The target was an enzyme related to lactoylglutathione lyase, with the sequence: MTTTSITVQSIFASAAVSNFDEALIWYEKLMGRPADSKPIPGMAQWRNMSGAGLQVWKDDERAGNGIITIVVPELEVELERLSRQGLQLANKIEGDFGRVAQIFDCEGNRINLAEPPKRSANS

The starting binder was a nanobody, numbered here sequentially along its chain: EVQLVESGGGLVQPGRSLTLSCAASGFIISINGVGWYRQAPGKQRELVAAIAYRLIVYADSVKGRFTISRDNAKNSIYLQMNSLRPEDTALYYCAASDLISDANYWGQGTQVTVSS

Predicted structure:
């Protein structure tokens, strides 16, 4: 086996925000649970999601410029849950690529909830 | 083994300055969270200042008076404490958080006493 590519163990996605306390409430609704840890004041993270994690950082300079795609098996399940939490969609798009719902946090970071097309539908 | 060794505490008069140092071993501060906490007698331990990557946080009670910094080459962090007040009297702890494992580490503390 050649070593021409990175050997990845996990990837963390990061959203930058200016109002950390307000953002934390929003992201806990998005994820449906409290952050798994807050290692330092102004930073929170959700871990061990199929080898990935999500971090929220207080960082005024980068706040609101993030784009994060979260792939889920059943988009409608998540949308129903988020509706009960009071989070509103900005947009919902369907096509050959599957289904995508877009939602923005309070800072303008874009969260794409994406359901890929079902693999076994053509077999 | 992770070790955090604080130094620089002492007795000082109100209005004066003091610099605390914390040397870390077995732990890389440049890629993790590090900071200072303090505990006065009869009170809960509270955050003073913390730094992780670009994030620097101060307790409201010390903003404008205290400055946290780090020296990655020496694997050390510092707390510059200016305009000290009697209410700053406390045992000051260096603390570290491994951002990947969420493990937390604490030093033994260094005493700062501000009195006439």
């Amino acid at each position: 086996m050649t070593t021409t590519s990175i050997t990845v163990q996990s990837i963390f996605a990061s959203a930058a925000v200016s109002n950390f306390d307000e953002a934390l409430i929003w992201y806990e609704k998005l994820m449906g649970r409290p952050a798994d840890s807050k290692p330092i004041p102004g930073m929170a993270q959700w871990r061990n999601m199929s080898g990935a994690g999500l971090q929220v950082w207080k960082d005024d300079e980068r706040a609101g410029n993030g784009i994060i795609t979260i792939v889920v098996p059943e988009l409608e399940v998540e949308l129903e849950r988020l509706s009960r939490q009071g989070l509103q969609l900005a947009n919902k798009i369907e096509g050959d690529f599957g289904r995508v719902a877009q939602i923005f946090d309070c800072e303008g970071n874009r969260i794409n909830l994406a359901e890929p097309p079902k693999r076994s539908a053509n077999s | 083994e992770v070790q955090l060794v604080e130094s620089g505490g002492g007795l000082v008069q109100p209005g004066r300055s003091l610099t605390l140092s914390c040397a870390a071993s077995g732990f890389i501060i440049s890629i993790n969270g590090v900071g200072w906490y303090r505990q006065a007698p009869g009170k809960q331990r509270e955050l003073v200042a913390a730094i992780a990557y670009r994030l620097i946080v101060y307790a409201d009670s010390v903003k404008g008076r205290f400055t946290i910094s780090r020296d990655n080459a020496k694997n050390s962090i510092y707390l510059q404490m200016n305009s000290l007040r009697p209410e700053d009297t406390a045992l000051y702890y260096c603390a570290a958080s491994d951002l990947i494992s969420d493990a937390n580490y604490w030093g033994q503390g260094t005493q700062v006493t501000v009195s006439s």

All structures and effects described below came from a structure prediction model rather than from measurement, and real binding may differ.

The first mutant changed tyrosine 53 to arginine in the binder's CDR2, where the tyrosine ring had rested against Trp57 in a strand of the target. It ranked better than the starting design and became the baseline for the next comparison. Arg53 lay against the same tryptophan. A guanidinium group can interact favorably with an aromatic ring, which may have helped, although the contacts alone did not explain the gain.

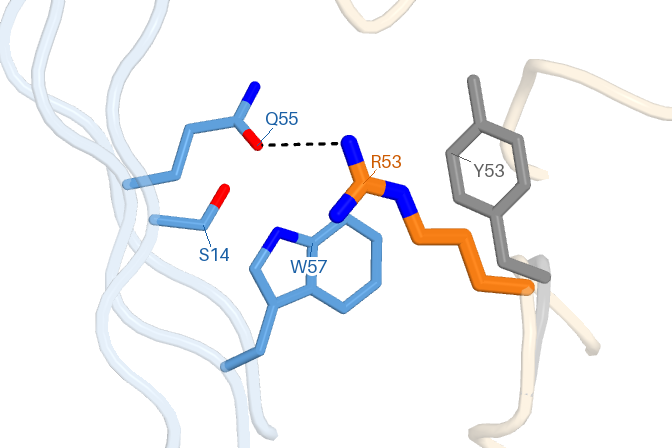
Tyrosine 53 to arginine, with the old side chain in gray, the new one in orange, and target residues Ser14, Gln55 and Trp57 in blue. Throughout, dashed lines are the polar contacts of just the one model drawn; the discussion ignores those that don't recur across predictions.

In CDR3, the mutation of aspartate 102 to tryptophan replaced a residue that hydrogen-bonded to the target's Ser37 and Gln45 and formed a salt bridge with its Arg47. The change was predicted to be harmful and was not kept. Trp102 touched these residues and the target's Asp36, but made neither the hydrogen bonds nor the salt bridge. Added bulk was apparently a poor substitute for a carboxylate at this polar site.

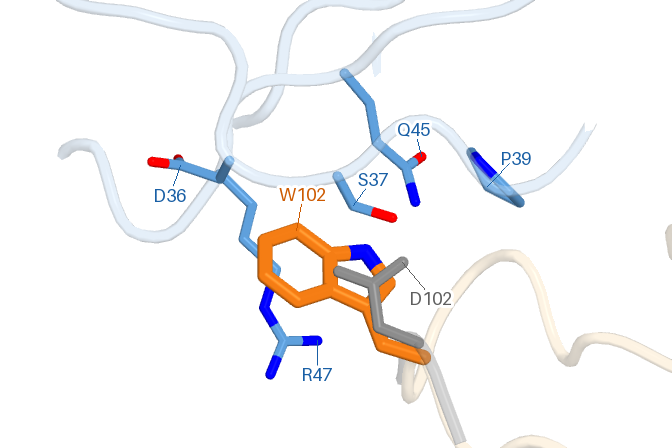
Aspartate 102 to tryptophan, beside target residues Asp36, Ser37, Gln45 and Arg47.

Arginine 54 to tyrosine altered a CDR2 residue that formed salt bridges with Asp59 and Glu61 of the target while lying against the similarly charged Arg62. This mutant ranked worse than the baseline. Tyr54 was left with only a packing contact to Asp59, which suggested that pairing with the acidic residues had been worth more than any repulsion from Arg62 had cost.

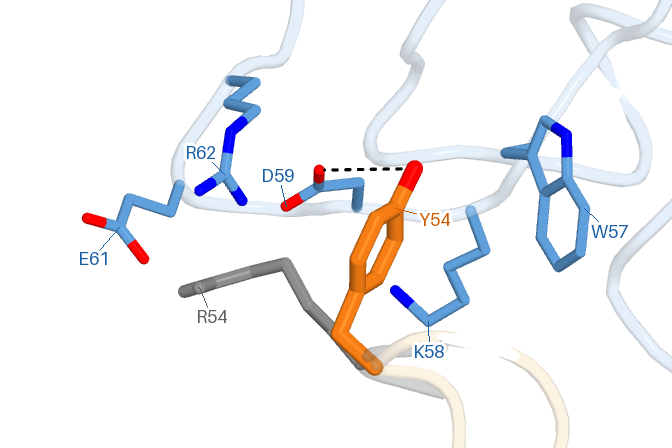
Arginine 54 to tyrosine, with the target's Asp59, Glu61 and Arg62.

The next mutation was leucine 99 to asparagine in CDR3. The leucine side chain sat against the target's Pro39 and Trp57, and a backbone hydrogen bond linked the residue to Gln45. The substitution was expected to reduce affinity greatly, and leucine stayed. The mutant could not be placed on the target with confidence, so its contacts were unknown. A polar amide was probably ill suited to the nonpolar rings that leucine had covered.

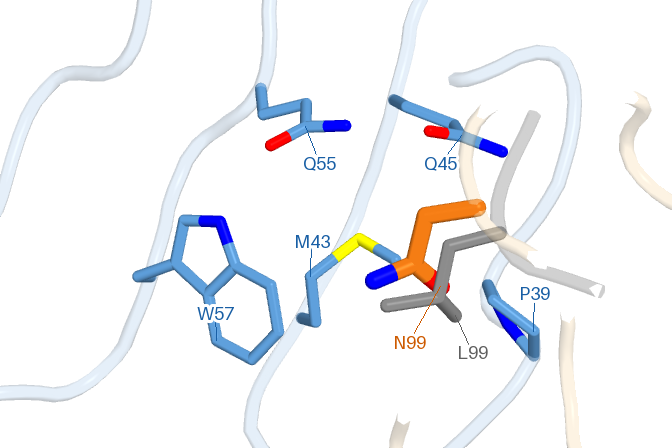
Leucine 99 to asparagine, shown with target residues Pro39, Met43, Gln45 and Trp57.

At the adjacent binder position, isoleucine 100 to glutamate replaced a residue that touched the target's Phe12 and made a backbone hydrogen bond to Arg47. The mutation was predicted to be helpful and was carried forward. Glu100 preserved both interactions and also reached the target's Ser10, packing against it and forming a hydrogen bond. Its methylene groups could plausibly serve the aromatic ring while its carboxylate engaged a polar partner unavailable to isoleucine.

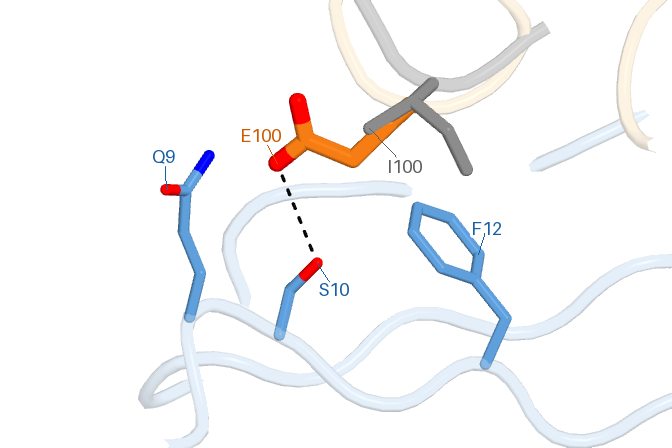
Isoleucine 100 to glutamate, near Gln9, Ser10 and Phe12 of the target.

Leucine 99 to threonine was tested on this new baseline, in which the leucine contacted the target's Pro39, Met43 and Trp57 and retained its backbone bond to Gln45. The mutant ranked far worse. Thr99 gave up these partners and touched only Phe12. Elsewhere, the binder's Asp102 lost its hydrogen bond to Gln45 and Arg54 its contact with Arg62, although Leu55 and Ser97 gained contacts with the target's Lys58 and Pro39, respectively. Threonine seemed too short to fill the leucine's place, with consequences across the interface.

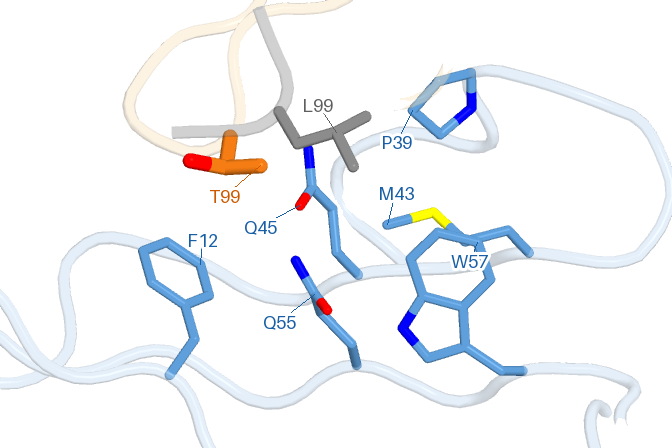
Leucine 99 to threonine, with target residues Phe12, Pro39, Met43, Gln45 and Trp57.

Glutamate 100 to valine removed the binder side chain that hydrogen-bonded to the target's Ser10 and lay along Ser10 and Phe12. Affinity was expected to fall, so the baseline kept glutamate. Val100 retained only the backbone bond to Arg47, presumably because it was short and had no polar tip. A new contact between the binder's Leu55 and the target's Lys58 evidently did not compensate.

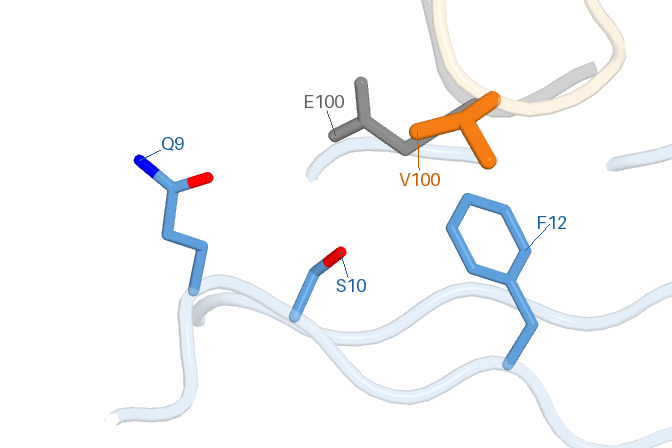
Glutamate 100 to valine, with the target's Gln9, Ser10 and Phe12.

Another mutant changed leucine 99 to valine, putting a smaller hydrocarbon where the binder met Pro39, Met43 and Trp57 of the target. It was predicted to be very harmful and was discarded. No reliable bound arrangement emerged, leaving no new contacts to interpret. The result implied that nonpolar character was not sufficient here, and that leucine's longer reach or its branching farther from the backbone mattered.

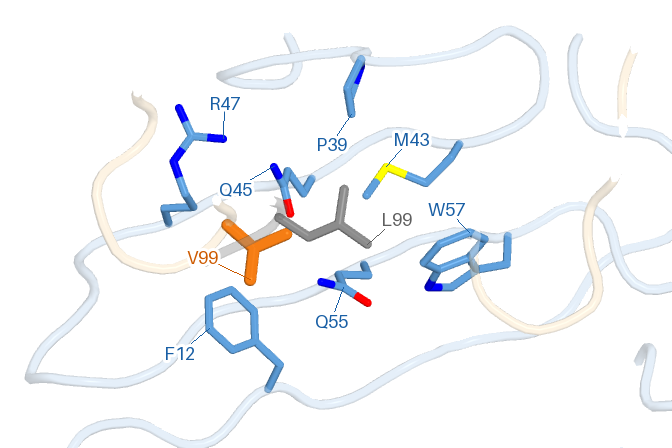
Leucine 99 to valine, shown with Pro39, Met43, Gln45 and Trp57 of the target.

With glutamate 100 to threonine, a small hydroxyl-bearing residue took over the binder position facing the target's Ser10 and Phe12. This ranked worse than the baseline. Thr100 kept the Phe12 contact and the backbone bond to Arg47 but did not engage Ser10, and the neighboring Leu99 lost touch with the target's Met43. Although threonine can form hydrogen bonds, its hydroxyl probably sat too close to the backbone to reach the serine.

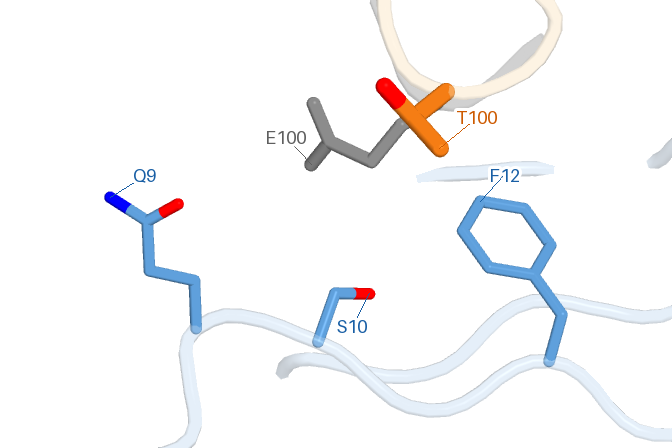
Glutamate 100 to threonine, beside target residues Gln9, Ser10 and Phe12.

Serine 97 to valine changed a CDR3 residue that, in the baseline, only grazed the target's Pro39. The mutation was expected to enhance affinity and joined Arg53 and Glu100 in the baseline. Val97 packed against the proline, and the binder's Glu100 gained a contact with the target's Gln9. Valine's methyl groups likely offered the nonpolar proline ring a better surface than the serine hydroxyl had.

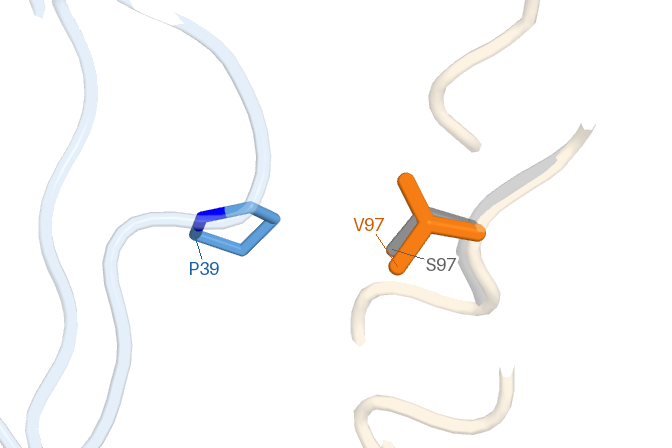
Serine 97 to valine, next to the target's Pro39.

The same binder position, now resting on Pro39, was then mutated from valine 97 to glutamate. The resulting design ranked far worse, and valine was retained. Glu97 still touched the proline and even added a hydrogen bond to the target's Ser37 and a salt bridge with Arg47. However, the binder's Leu99 lost its Pro39 contact and its backbone bond to Gln45, and Leu55 parted from the target's Trp57. New links from Leu99 to the target's Phe12 and from Ser101 to its Arg47 did not offset this. The extra carboxylate may have drawn CDR3 toward partners already used by Asp102, at the expense of more valuable packing.

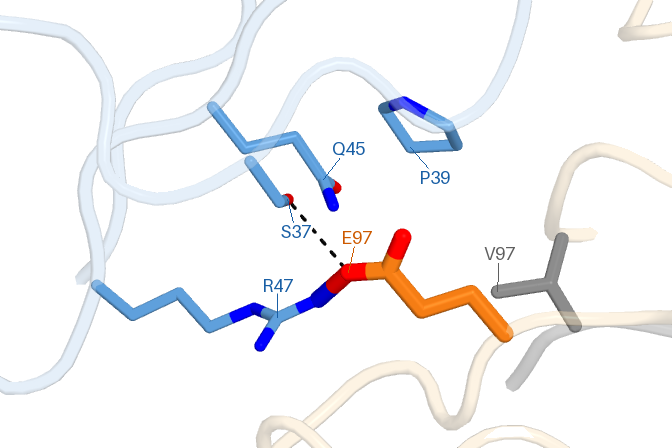
Valine 97 to glutamate, with target residues Ser37, Pro39, Gln45 and Arg47.

In CDR2, isoleucine 51 to valine shortened a residue that made only marginal contact with the target's Ile40. The mutation was predicted to be harmless but brought no clear gain, and the baseline stood. Val51 was just as peripheral to Ile40, so the missing carbon had probably contributed little to the interface.

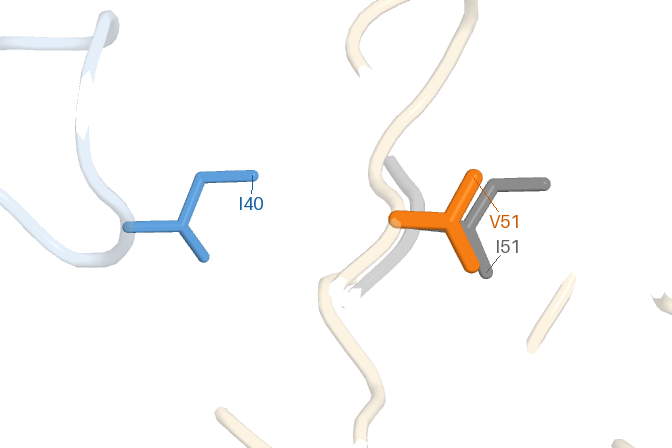
Isoleucine 51 to valine, near the target's Ile40.

Isoleucine 51 to tryptophan placed a much larger side chain at the same binder position on the fringe of Ile40. This mutant ranked about level with the baseline and was not adopted. Trp51 likewise only brushed Ile40, while the binder's Arg54 gained some packing against the target's Asp59. Tolerance of both a smaller and a larger residue suggested that this side chain lay largely outside the binding surface.

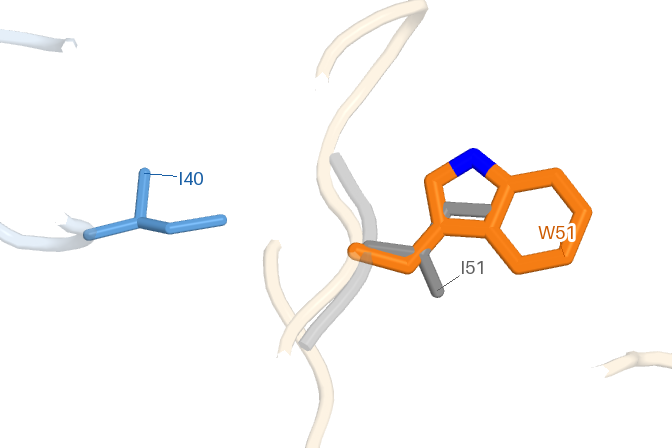
Isoleucine 51 to tryptophan, shown with Ile40 of the target.

Aspartate 102 to glutamate kept the charge but lengthened the binder side chain that bonded to the target's Ser37, Gln45 and Arg47. It was expected to reduce affinity, and aspartate remained. Glu102 made the same hydrogen bonds and salt bridge, and the binder's Arg54 again packed against Asp59, so the contacts did not account for the loss. One possibility was that the longer, more flexible chain paid a higher price to hold the same arrangement.

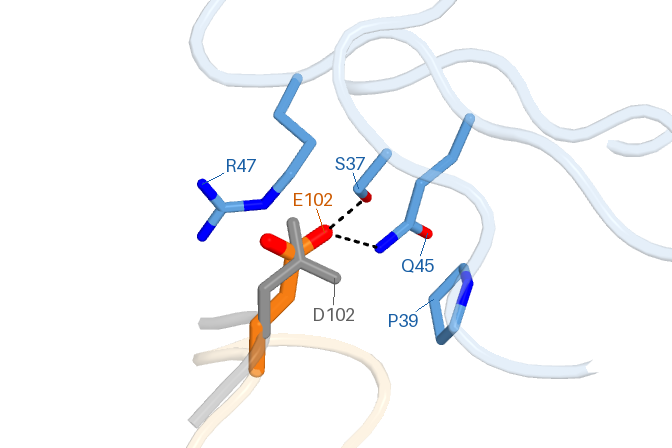
Aspartate 102 to glutamate, beside the target's Ser37, Gln45 and Arg47.

In CDR1, glycine 33 to alanine added a methyl group at a position with no consistent target contact. The mutant ranked better and became the baseline. Ala33 made only a glancing contact with the target's Pro39, too little to explain the result by itself. Because alanine restricts the backbone more than glycine does, it may have steadied this part of the binder.

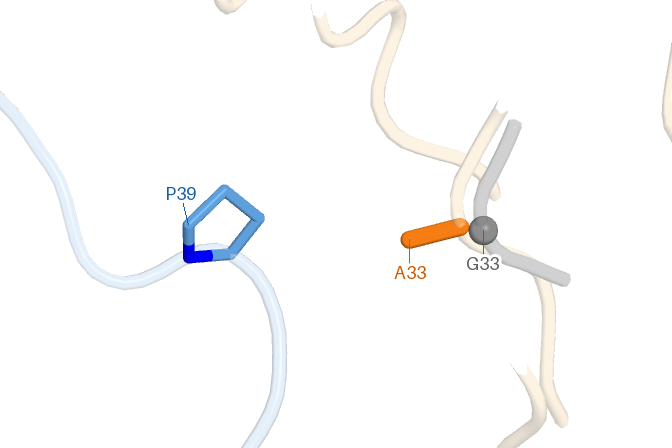
Glycine 33 to alanine, with target residue Pro39.

Glutamate 100 to tryptophan replaced a binder residue that by now hydrogen-bonded to both Gln9 and Ser10 of the target, as well as touching Phe12. The prediction was that this would be harmful, and it was not retained. Trp100 kept the Phe12 contact and the backbone bond to Arg47 but lost Gln9 and Ser10. The binder's Arg53 also lost a hydrogen bond to the target's Ser14 that was present in the baseline. As with isoleucine, valine and threonine, the likely shortcoming was a failure to engage the target's polar loop residues.

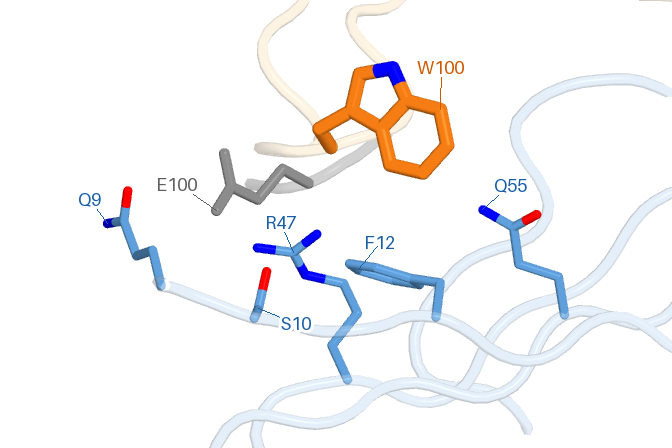
Glutamate 100 to tryptophan, among target residues Gln9, Ser10, Phe12 and Arg47.

Leucine 55 to isoleucine moved the branch point of a CDR2 side chain that lay against the target's Ile40, Gly42 and Trp57. The mutant ranked worse, leaving the baseline unchanged. Ile55 touched the same residues, so no lost partner explained the difference. Branching next to the backbone may have given a less comfortable fit or disfavored the local loop shape.

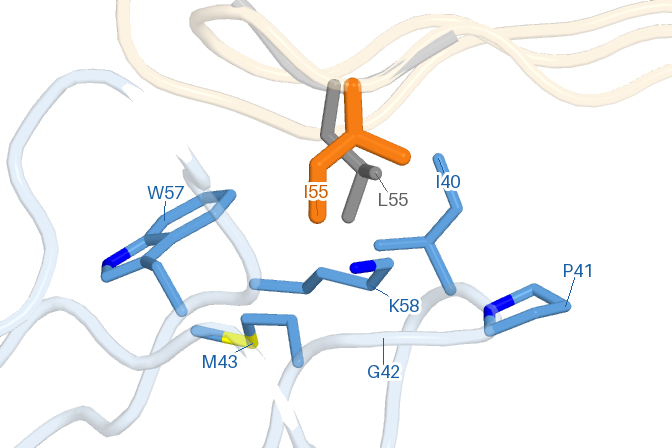
Leucine 55 to isoleucine, with Ile40, Gly42 and Trp57 of the target.

Aspartate 102 to asparagine removed the charge, while nearly preserving the shape, of the binder residue paired with the target's Ser37, Gln45 and Arg47. Reduced affinity was expected, and the mutation was set aside. Asn102 still hydrogen-bonded to Ser37 and touched Arg47, but the salt bridge and the Gln45 bond were gone. Together with the tryptophan and glutamate mutants, this suggested that the site favored both a negative charge and a short side chain.

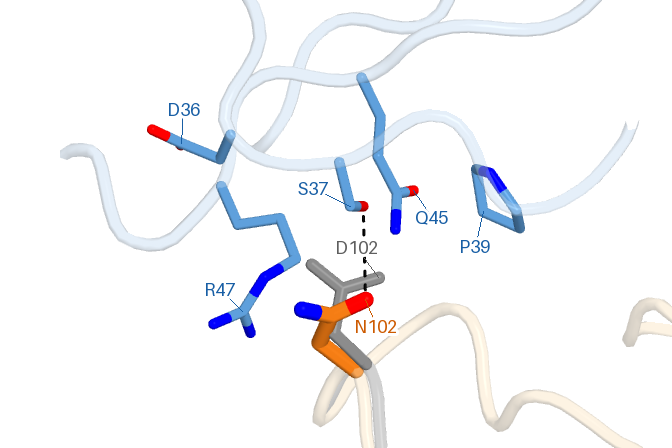
Aspartate 102 to asparagine, near target residues Ser37, Gln45 and Arg47.

Leucine 55 to serine put a small polar residue where the binder covered the target's Ile40, Gly42 and Trp57. This was predicted to be harmful, and leucine was kept. Ser55 reached only Trp57, probably leaving the nonpolar surface around Ile40 and Gly42 less well covered. Read alongside the isoleucine mutant, the result pointed to a preference for both the bulk and the particular shape of leucine.

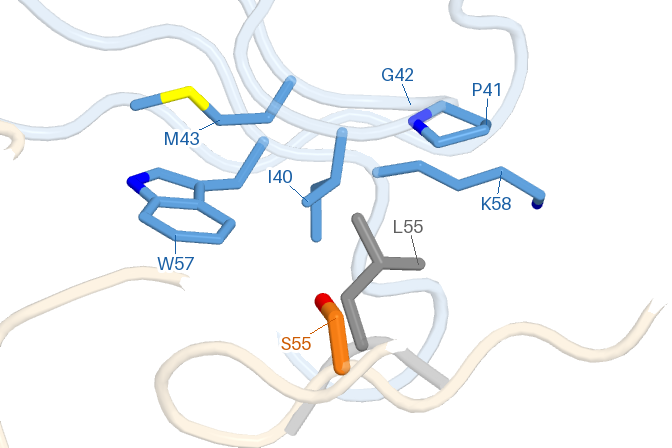
Leucine 55 to serine, beside the target's Ile40, Gly42 and Trp57.

The best design overall combined glycine 33 to alanine, tyrosine 53 to arginine, serine 97 to valine and isoleucine 100 to glutamate. It ranked far better than the starting binder, and its interface was predicted with confidence.

Its sequence was: EVQLVESGGGLVQPGRSLTLSCAASGFIISINAVGWYRQAPGKQRELVAAIARRLIVYADSVKGRFTISRDNAKNSIYLQMNSLRPEDTALYYCAAVDLESDANYWGQGTQVTVSS

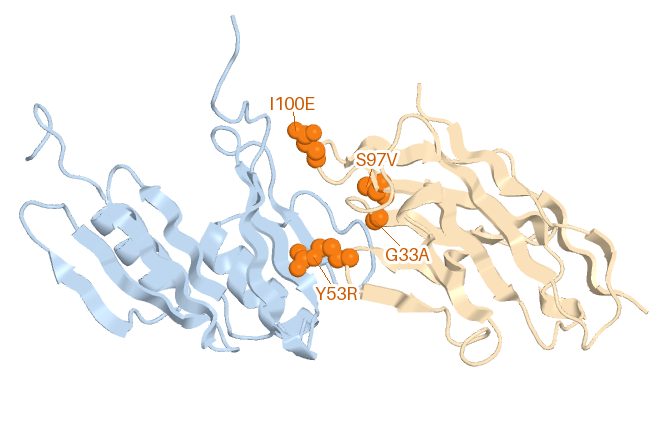
The whole final complex, with the target in pale blue, the binder in pale orange and the side chains that differ from the start as orange spheres.

Taken together, the predictions favored a binder that covered the target's Pro39 to Met43 segment and Trp57 with well-fitted nonpolar side chains. Leu99 was especially sensitive, since asparagine, threonine and valine all ranked far worse there. Leucine was also preferred at binder position 55 and valine at 97. The binder's Leu47, Ala50, Ala52 and Val57 completed this surface but were not varied. Alanine was favored over glycine at position 33, whereas position 51 tolerated both replacements tried.

Around this nonpolar center, the predictions favored polar side chains of suitable charge and length. These were arginine at 53 against the target's Trp57 and Ser14, arginine at 54 toward Asp59 and Glu61, a long glutamate at 100 reaching Gln9 and Ser10, and a short aspartate at 102 meeting Ser37, Gln45 and Arg47. They argued against shortening or reshaping the leucines at 55 and 99, replacing the charged residues at 54, 100 or 102 with neutral ones, and placing glutamate at 97, where new polar bonds came with a loss of central packing.